Nanobody Mutations Against Sigma-70 Region 4

The target is region 4 of sigma-70 from Mageeibacillus indolicus.

Target sequence: MSMEFDALLKKDLTVTSLFDFYGELLPPETKEILHLKYEEDFSYSEIAEHLSISRQAVHLRLQRAVQKLWECETALHGIQRWQERQAKYMAAERALQAADYEETRRILRELEATDA

Starting nanobody, numbered sequentially along the chain: QVQLVESGGGLVQAGGSLRLACIASGRTGILEAGAWFRQAPGKEREFVAAISWSDGSTYYGESVKGRFTISRDNAKNTVYLQMNRLKPEDTAVYFCAAGFVWDDYAGDPEFYNFWGQGTQVTVSS

Every structure and outcome described here is a prediction, and none rests on a measurement.

Q: The first candidate carries V101S in the nanobody's CDR3. How does it compare with the starting design?

A: It ranks lower, so the starting design remains the running best. V101 rests against target H59, L62 and Q63, while the serine version cannot be placed on the target with confidence. Serine is smaller and more polar than valine, so it probably supplies too little nonpolar surface for this patch.

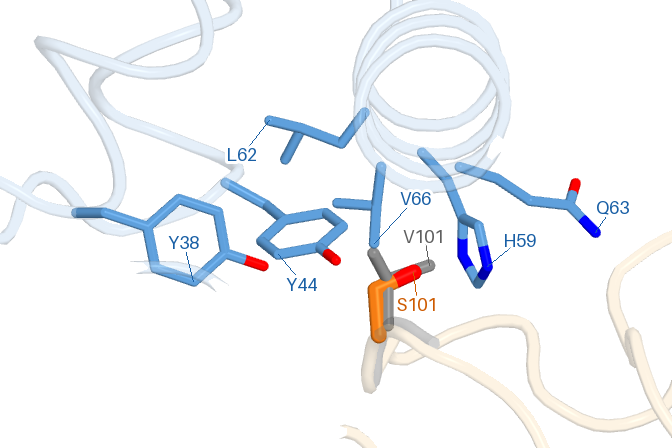
V101S laid onto the earlier pose, with the old side chain gray, the new one orange and target residues including H59, L62 and Q63 blue. In every panel, a dashed line is a polar contact in that particular model; some don't hold up in repeat predictions, and the text doesn't count them.

Q: What happens when F100Y adds a hydroxyl to an aromatic ring in CDR3?

A: Predicted affinity is lower, and F100 stays. The phenylalanine lies against V66, Q67 and W70 on a target helix. No reliable pose emerges with tyrosine, but a plausible reading is that this partly hydrophobic site lacks either room or a partner for the hydroxyl.

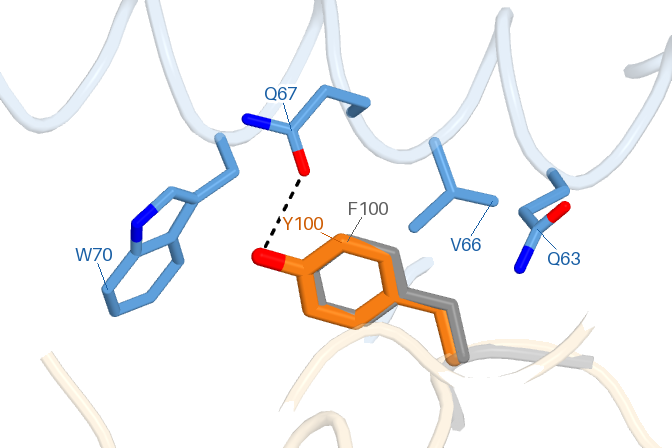
F100Y beside target Q63, V66, Q67 and W70.

Q: How does F100R, a long, positively charged side chain at the same position, fare?

A: It ranks far lower and is dropped. The ring that meets target V66, Q67 and W70 is gone, and the binding mode becomes uncertain. Burying a charge is costly, and together with the tyrosine result this suggests that the site prefers a fully nonpolar ring.

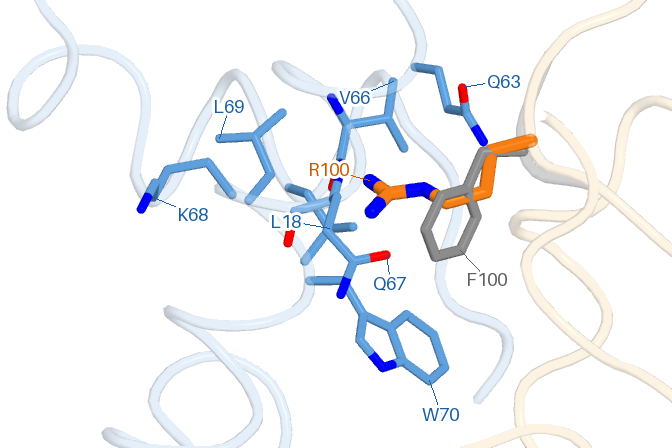
F100R overlaid on the earlier pose, with target residues including L18, V66, Q67 and W70.

Q: N113Y replaces a small amide with a phenol ring near the end of CDR3. What is the effect?

A: The candidate comes out ahead in the prediction and becomes the running best. N113 offers only a hydrogen bond to target Q67, whereas Y113 lies against Q67 and W70 and hydrogen-bonds to E71. The added packing and longer polar reach likely account for the gain. Nearby, target Q63 trades its hydrogen bonds with the backbone of binder E110 and F111 for one with the backbone of F100, which also packs against it.

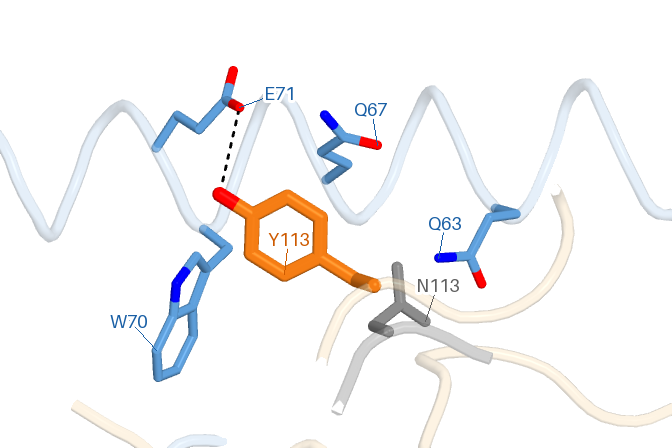
N113Y with target Q63, Q67, W70 and E71.

Q: In CDR1, I30G removes a side chain entirely. Where does this candidate rank?

A: It ranks far lower, so I30 is retained. The isoleucine nestles among target T14, V15, L18, V66 and W70, and its backbone hydrogen-bonds to that of L13. With glycine, no dependable complex is predicted. An emptied hydrophobic pocket and a floppier loop could both contribute.

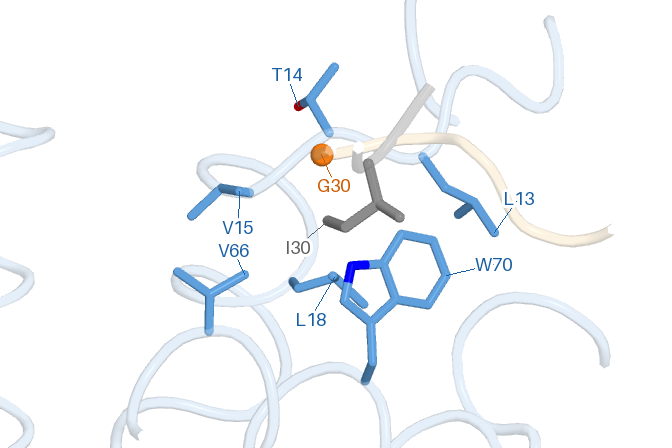
I30G among target L13, T14, V15, L18, V66 and W70.

Q: What comes of combining G29R in CDR1 with D108N and F114Y in CDR3?

A: The combination is predicted to diminish binding sharply, and none of it is kept. In the running best, G29 only grazes target D12 and L13, D108 just brushes target Q56, and F114 leans on target W70. The candidate has no trustworthy pose, and the loss cannot be assigned to any single mutation.

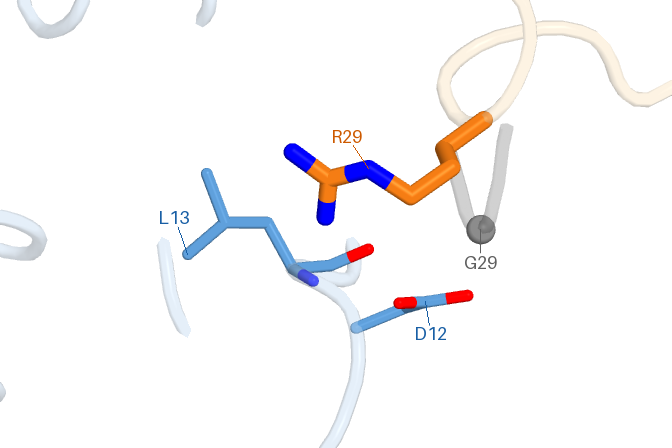
G29R near target D12 and L13.

Q: W102F gives CDR3 a smaller aromatic side chain. How does the prediction respond?

A: The candidate ranks about level with the running best, which keeps W102. Both residues hydrogen-bond to target Y44 through their backbone. That bond does not require the indole ring, which probably explains why the exchange is tolerated.

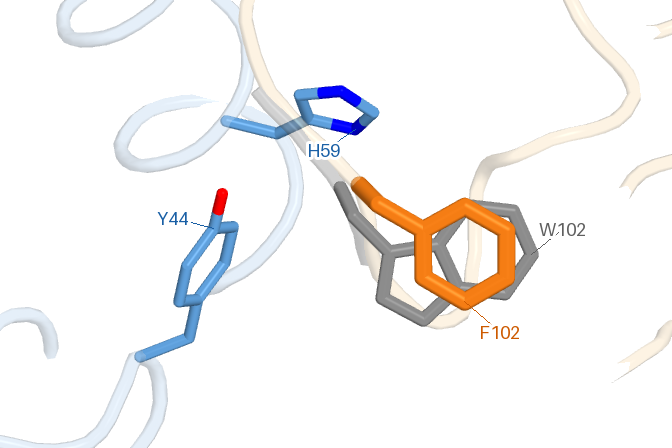
W102F next to target Y44 and H59.

Q: What does Y113K, which puts a flexible, positively charged side chain in CDR3, do?

A: Predicted affinity is far lower, and the tyrosine stays. Y113 covers target Q67 and W70 while bonding to E71. Lysine could in principle pair with that glutamate, yet the candidate finds no convincing placement. An opposite charge appears to be a poor substitute for the ring and its hydroxyl.

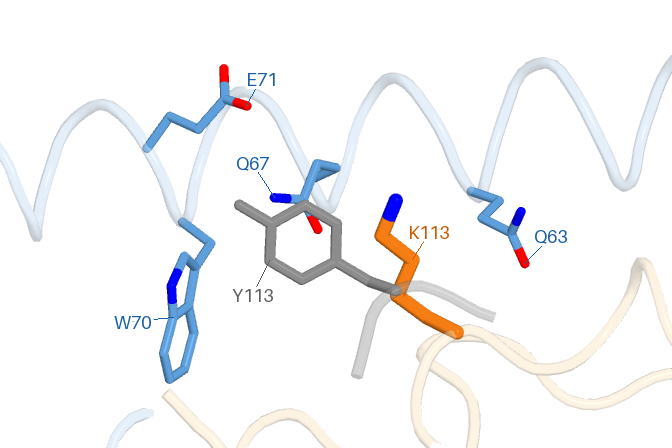
Y113K with target Q63, Q67, W70 and E71.

Q: D103T exchanges a CDR3 carboxylate for a small, neutral, branched side chain. How does it do?

A: It is predicted to boost binding and joins N113Y in the running best. D103 touches target Y44 and H59 and, in the previous best, forms a salt bridge with R55. T103 engages only H59, through packing and a hydrogen bond. Binder V101 leaves H59 but gains a backbone hydrogen bond to target Q63, while binder Y105 and F111 pick up contacts with H59 and Q63, respectively. These adjustments may outweigh the lost salt bridge.

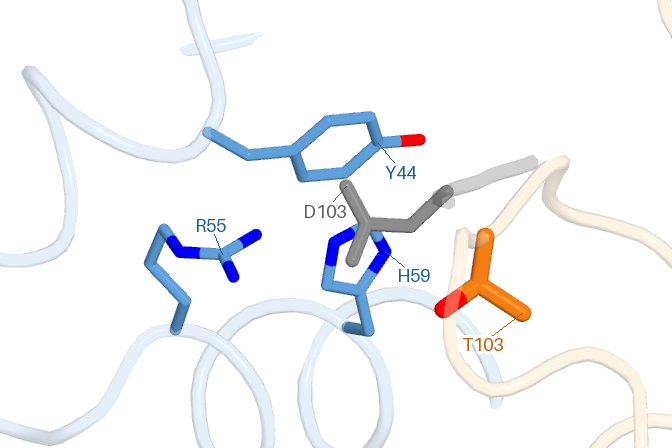
D103T beside target Y44, R55 and H59.

Q: How does a candidate with G29A in CDR1 plus F100D and Y113W in CDR3 compare?

A: It comes out far behind in the prediction and is discarded. G29 hardly reaches target L13, but F100 and Y113 both sit against target Q67 and W70. The new pose is too uncertain to interpret. A charge in place of F100 is a reasonable suspect, given F100R, though this candidate cannot separate the three mutations.

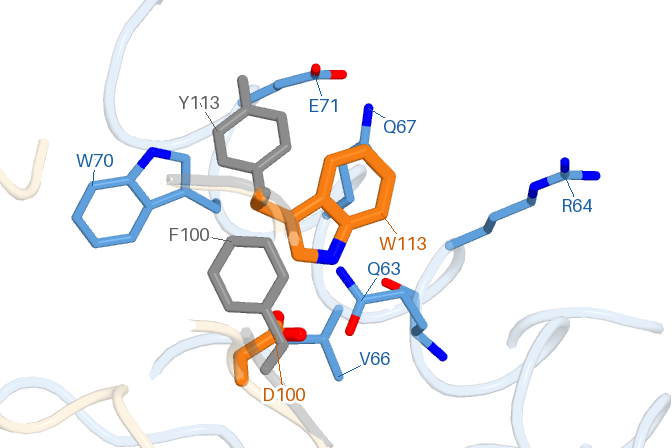
F100D and Y113W laid onto the earlier pose, with target residues including V66, Q67, W70 and E71.

Q: What does Y113W do on its own?

A: It ranks far lower, leaving Y113 in place. Tryptophan still touches target Q67 but loses both the contact with W70 and the hydrogen bond to E71. Binder F111 also parts from target Q63. Being aromatic is apparently not enough here: tyrosine's shape and terminal hydroxyl seem to match the helix in a way the bulkier indole does not.

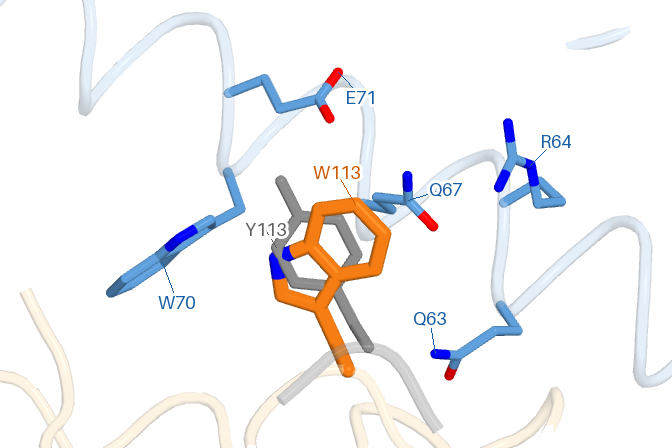
Y113W with target Q63, R64, Q67, W70 and E71.

Q: D108E lengthens an acidic CDR3 side chain by one carbon. What follows?

A: Predicted affinity is essentially unchanged, and the mutation is not adopted. D108 only skims target Q56, and E108 makes no lasting contact, as suits a peripheral position. A salt bridge between binder E110 and target R64 disappears without an evident cost.

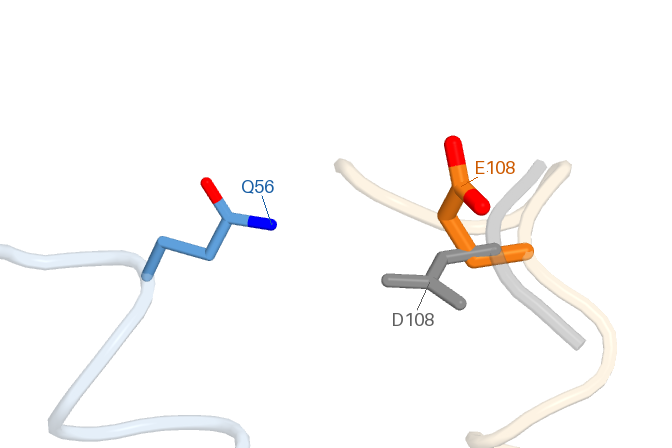
D108E near target Q56.

Q: What is the result of G99R, which adds a large, charged side chain at the start of CDR3?

A: The candidate comes out behind in the prediction, so G99 remains. Glycine lightly touches target Q63, and arginine finds no steady partner. Binder V101 gains contact with target V66 and the F111 backbone bonds to Q63, while binder E110 loses its salt bridge to target R64. D108E loses that bridge without penalty, so the contacts do not clearly explain the drop.

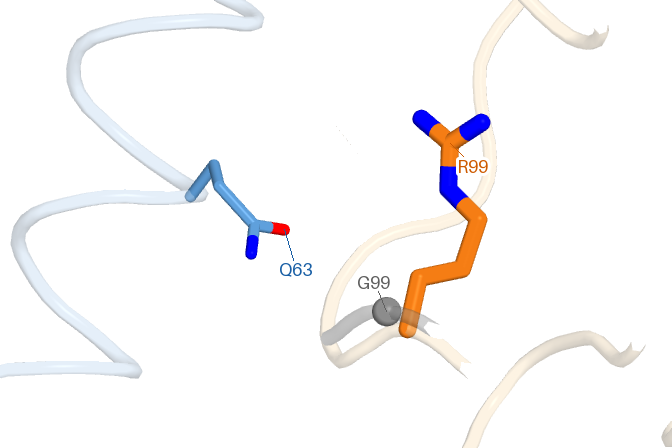
G99R near target Q63.

Q: Where does the combination of I30S in CDR1 with V101L and Y113N in CDR3 land?

A: Its predicted affinity is far lower, and the running best stands. S30 keeps only target W70, losing T14, V15, L18, V66 and the backbone bond to L13. L101 still meets target L62 and Q63. N113 bonds to target Q63 and Q67 but gives up W70 and E71. Binder V2 also loses W70, and binder F100 loses Q63. Thinner hydrophobic packing is a likely cause, although no one mutation is isolated.

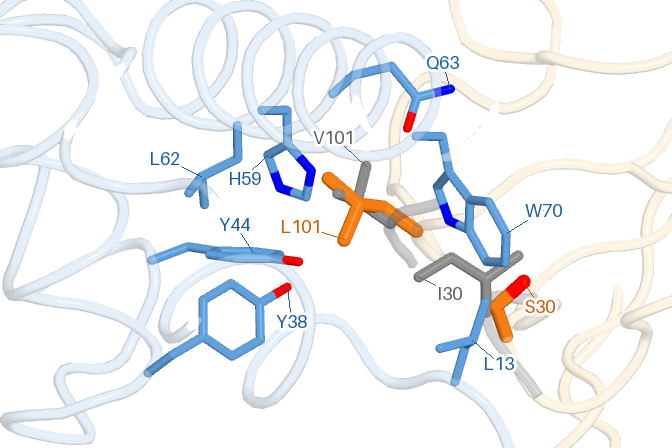
V101L and I30S with target residues including L13, L62, Q63 and W70.

Q: How does V101L fare alone?

A: It ranks about the same, and V101 is kept. Leucine preserves the packing against target L62 and Q63. The backbone bonds from binder positions 100 and 101 to Q63 are among the contacts lost, while binder Y105 gains a bond to the backbone of target Q56. The site seems to accept either aliphatic residue, which points to I30S, Y113N or both as the source of the previous candidate's fall.

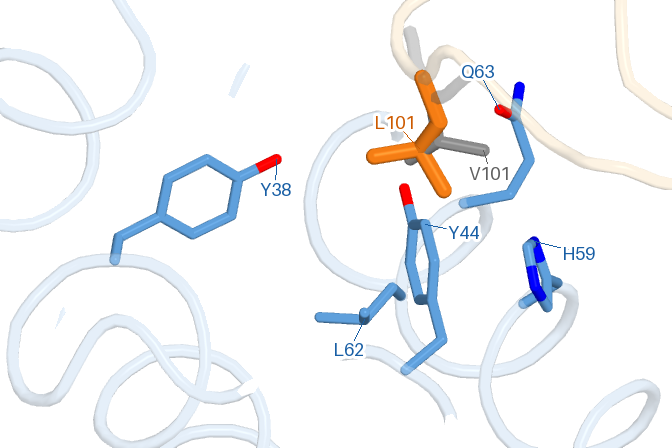
V101L with target Y38, Y44, H59, L62 and Q63.

Q: T103Q places a longer polar side chain in CDR3. What happens?

A: It is predicted to diminish binding and is not carried forward. Like threonine, glutamine touches and hydrogen-bonds to target H59. However, binder F100 and V101 lose their backbone bonds to target Q63, and binder Y105 leaves H59. The longer side chain may unsettle the loop, though V101L loses the same backbone bonds at no clear cost.

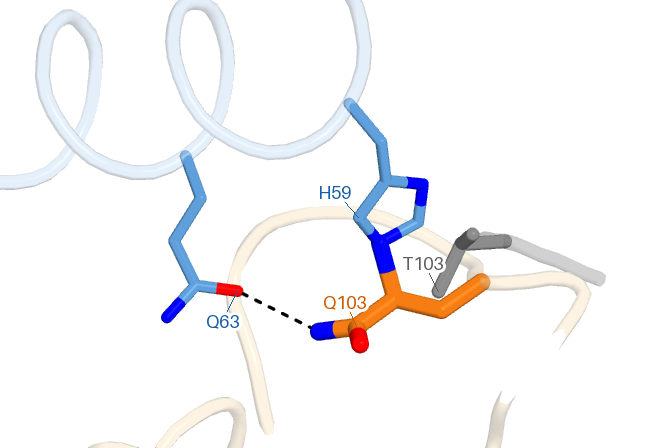
T103Q beside target H59 and Q63.

Q: What do T103D, E110D and F111L, all in CDR3, do together?

A: The candidate ranks higher and becomes the running best. The restored D103 contacts target Y44 and H59, bonds to H59 through its backbone, and forms a salt bridge with R55, which binder D104 releases. D110 keeps the salt bridge to target R64, and L111 holds target H59 and L60 but not Q63. Binder Q1 gains target W70, while binder I30 loses V66 and V101 loses its backbone bond to Q63. Since threonine earlier outranks aspartate at 103, the gain may come from the other two mutations or from the three acting together.

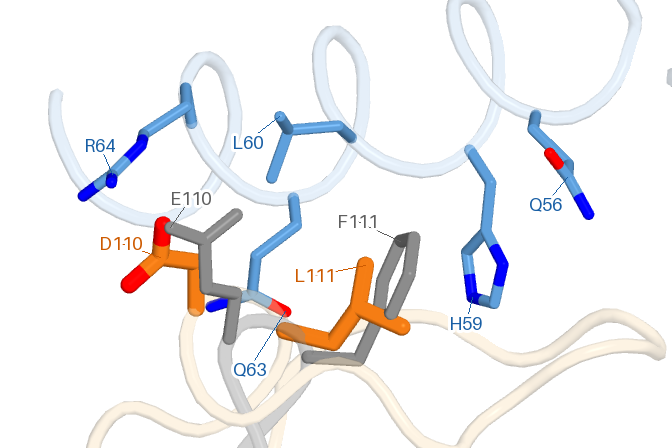
F111L and E110D with target Q56, H59, L60, Q63 and R64.

This candidate is the best overall. It differs from the start by E110D, F111L and N113Y, ranks far higher than the starting design, and has a confidently predicted interface.

Final sequence: QVQLVESGGGLVQAGGSLRLACIASGRTGILEAGAWFRQAPGKEREFVAAISWSDGSTYYGESVKGRFTISRDNAKNTVYLQMNRLKPEDTAVYFCAAGFVWDDYAGDPDLYYFWGQGTQVTVSS

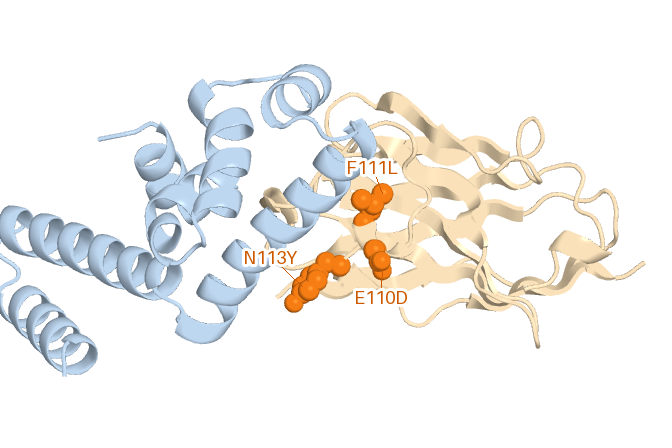
The whole final complex, with the target pale blue, the binder pale orange and the side chains that differ from the start as orange spheres.

The predictions favor a binder that covers the surface around target W70 with well-fitted nonpolar groups. Three binder positions stand out: isoleucine at 30 against target V15 and L18, phenylalanine at 100 against target V66 and Q67, and tyrosine at 113, which combines packing on W70 with a hydrogen bond to target E71. Binder position 101 does best with an aliphatic residue, valine or leucine, against target L62.

Along the rest of that helix, the favored set is binder D103 and D110 facing target R55 and R64, with binder L111 on target H59 and L60. Threonine is preferred at 103 when the binder has E110 and F111, so these choices are best judged together. Binder positions 102 and 108 tolerate the conservative mutations tried. The predictions argue against stripping the side chain from 30, adding polarity or charge at 100, and placing serine at 101, arginine at 99, glutamine at 103, or lysine or tryptophan at 113.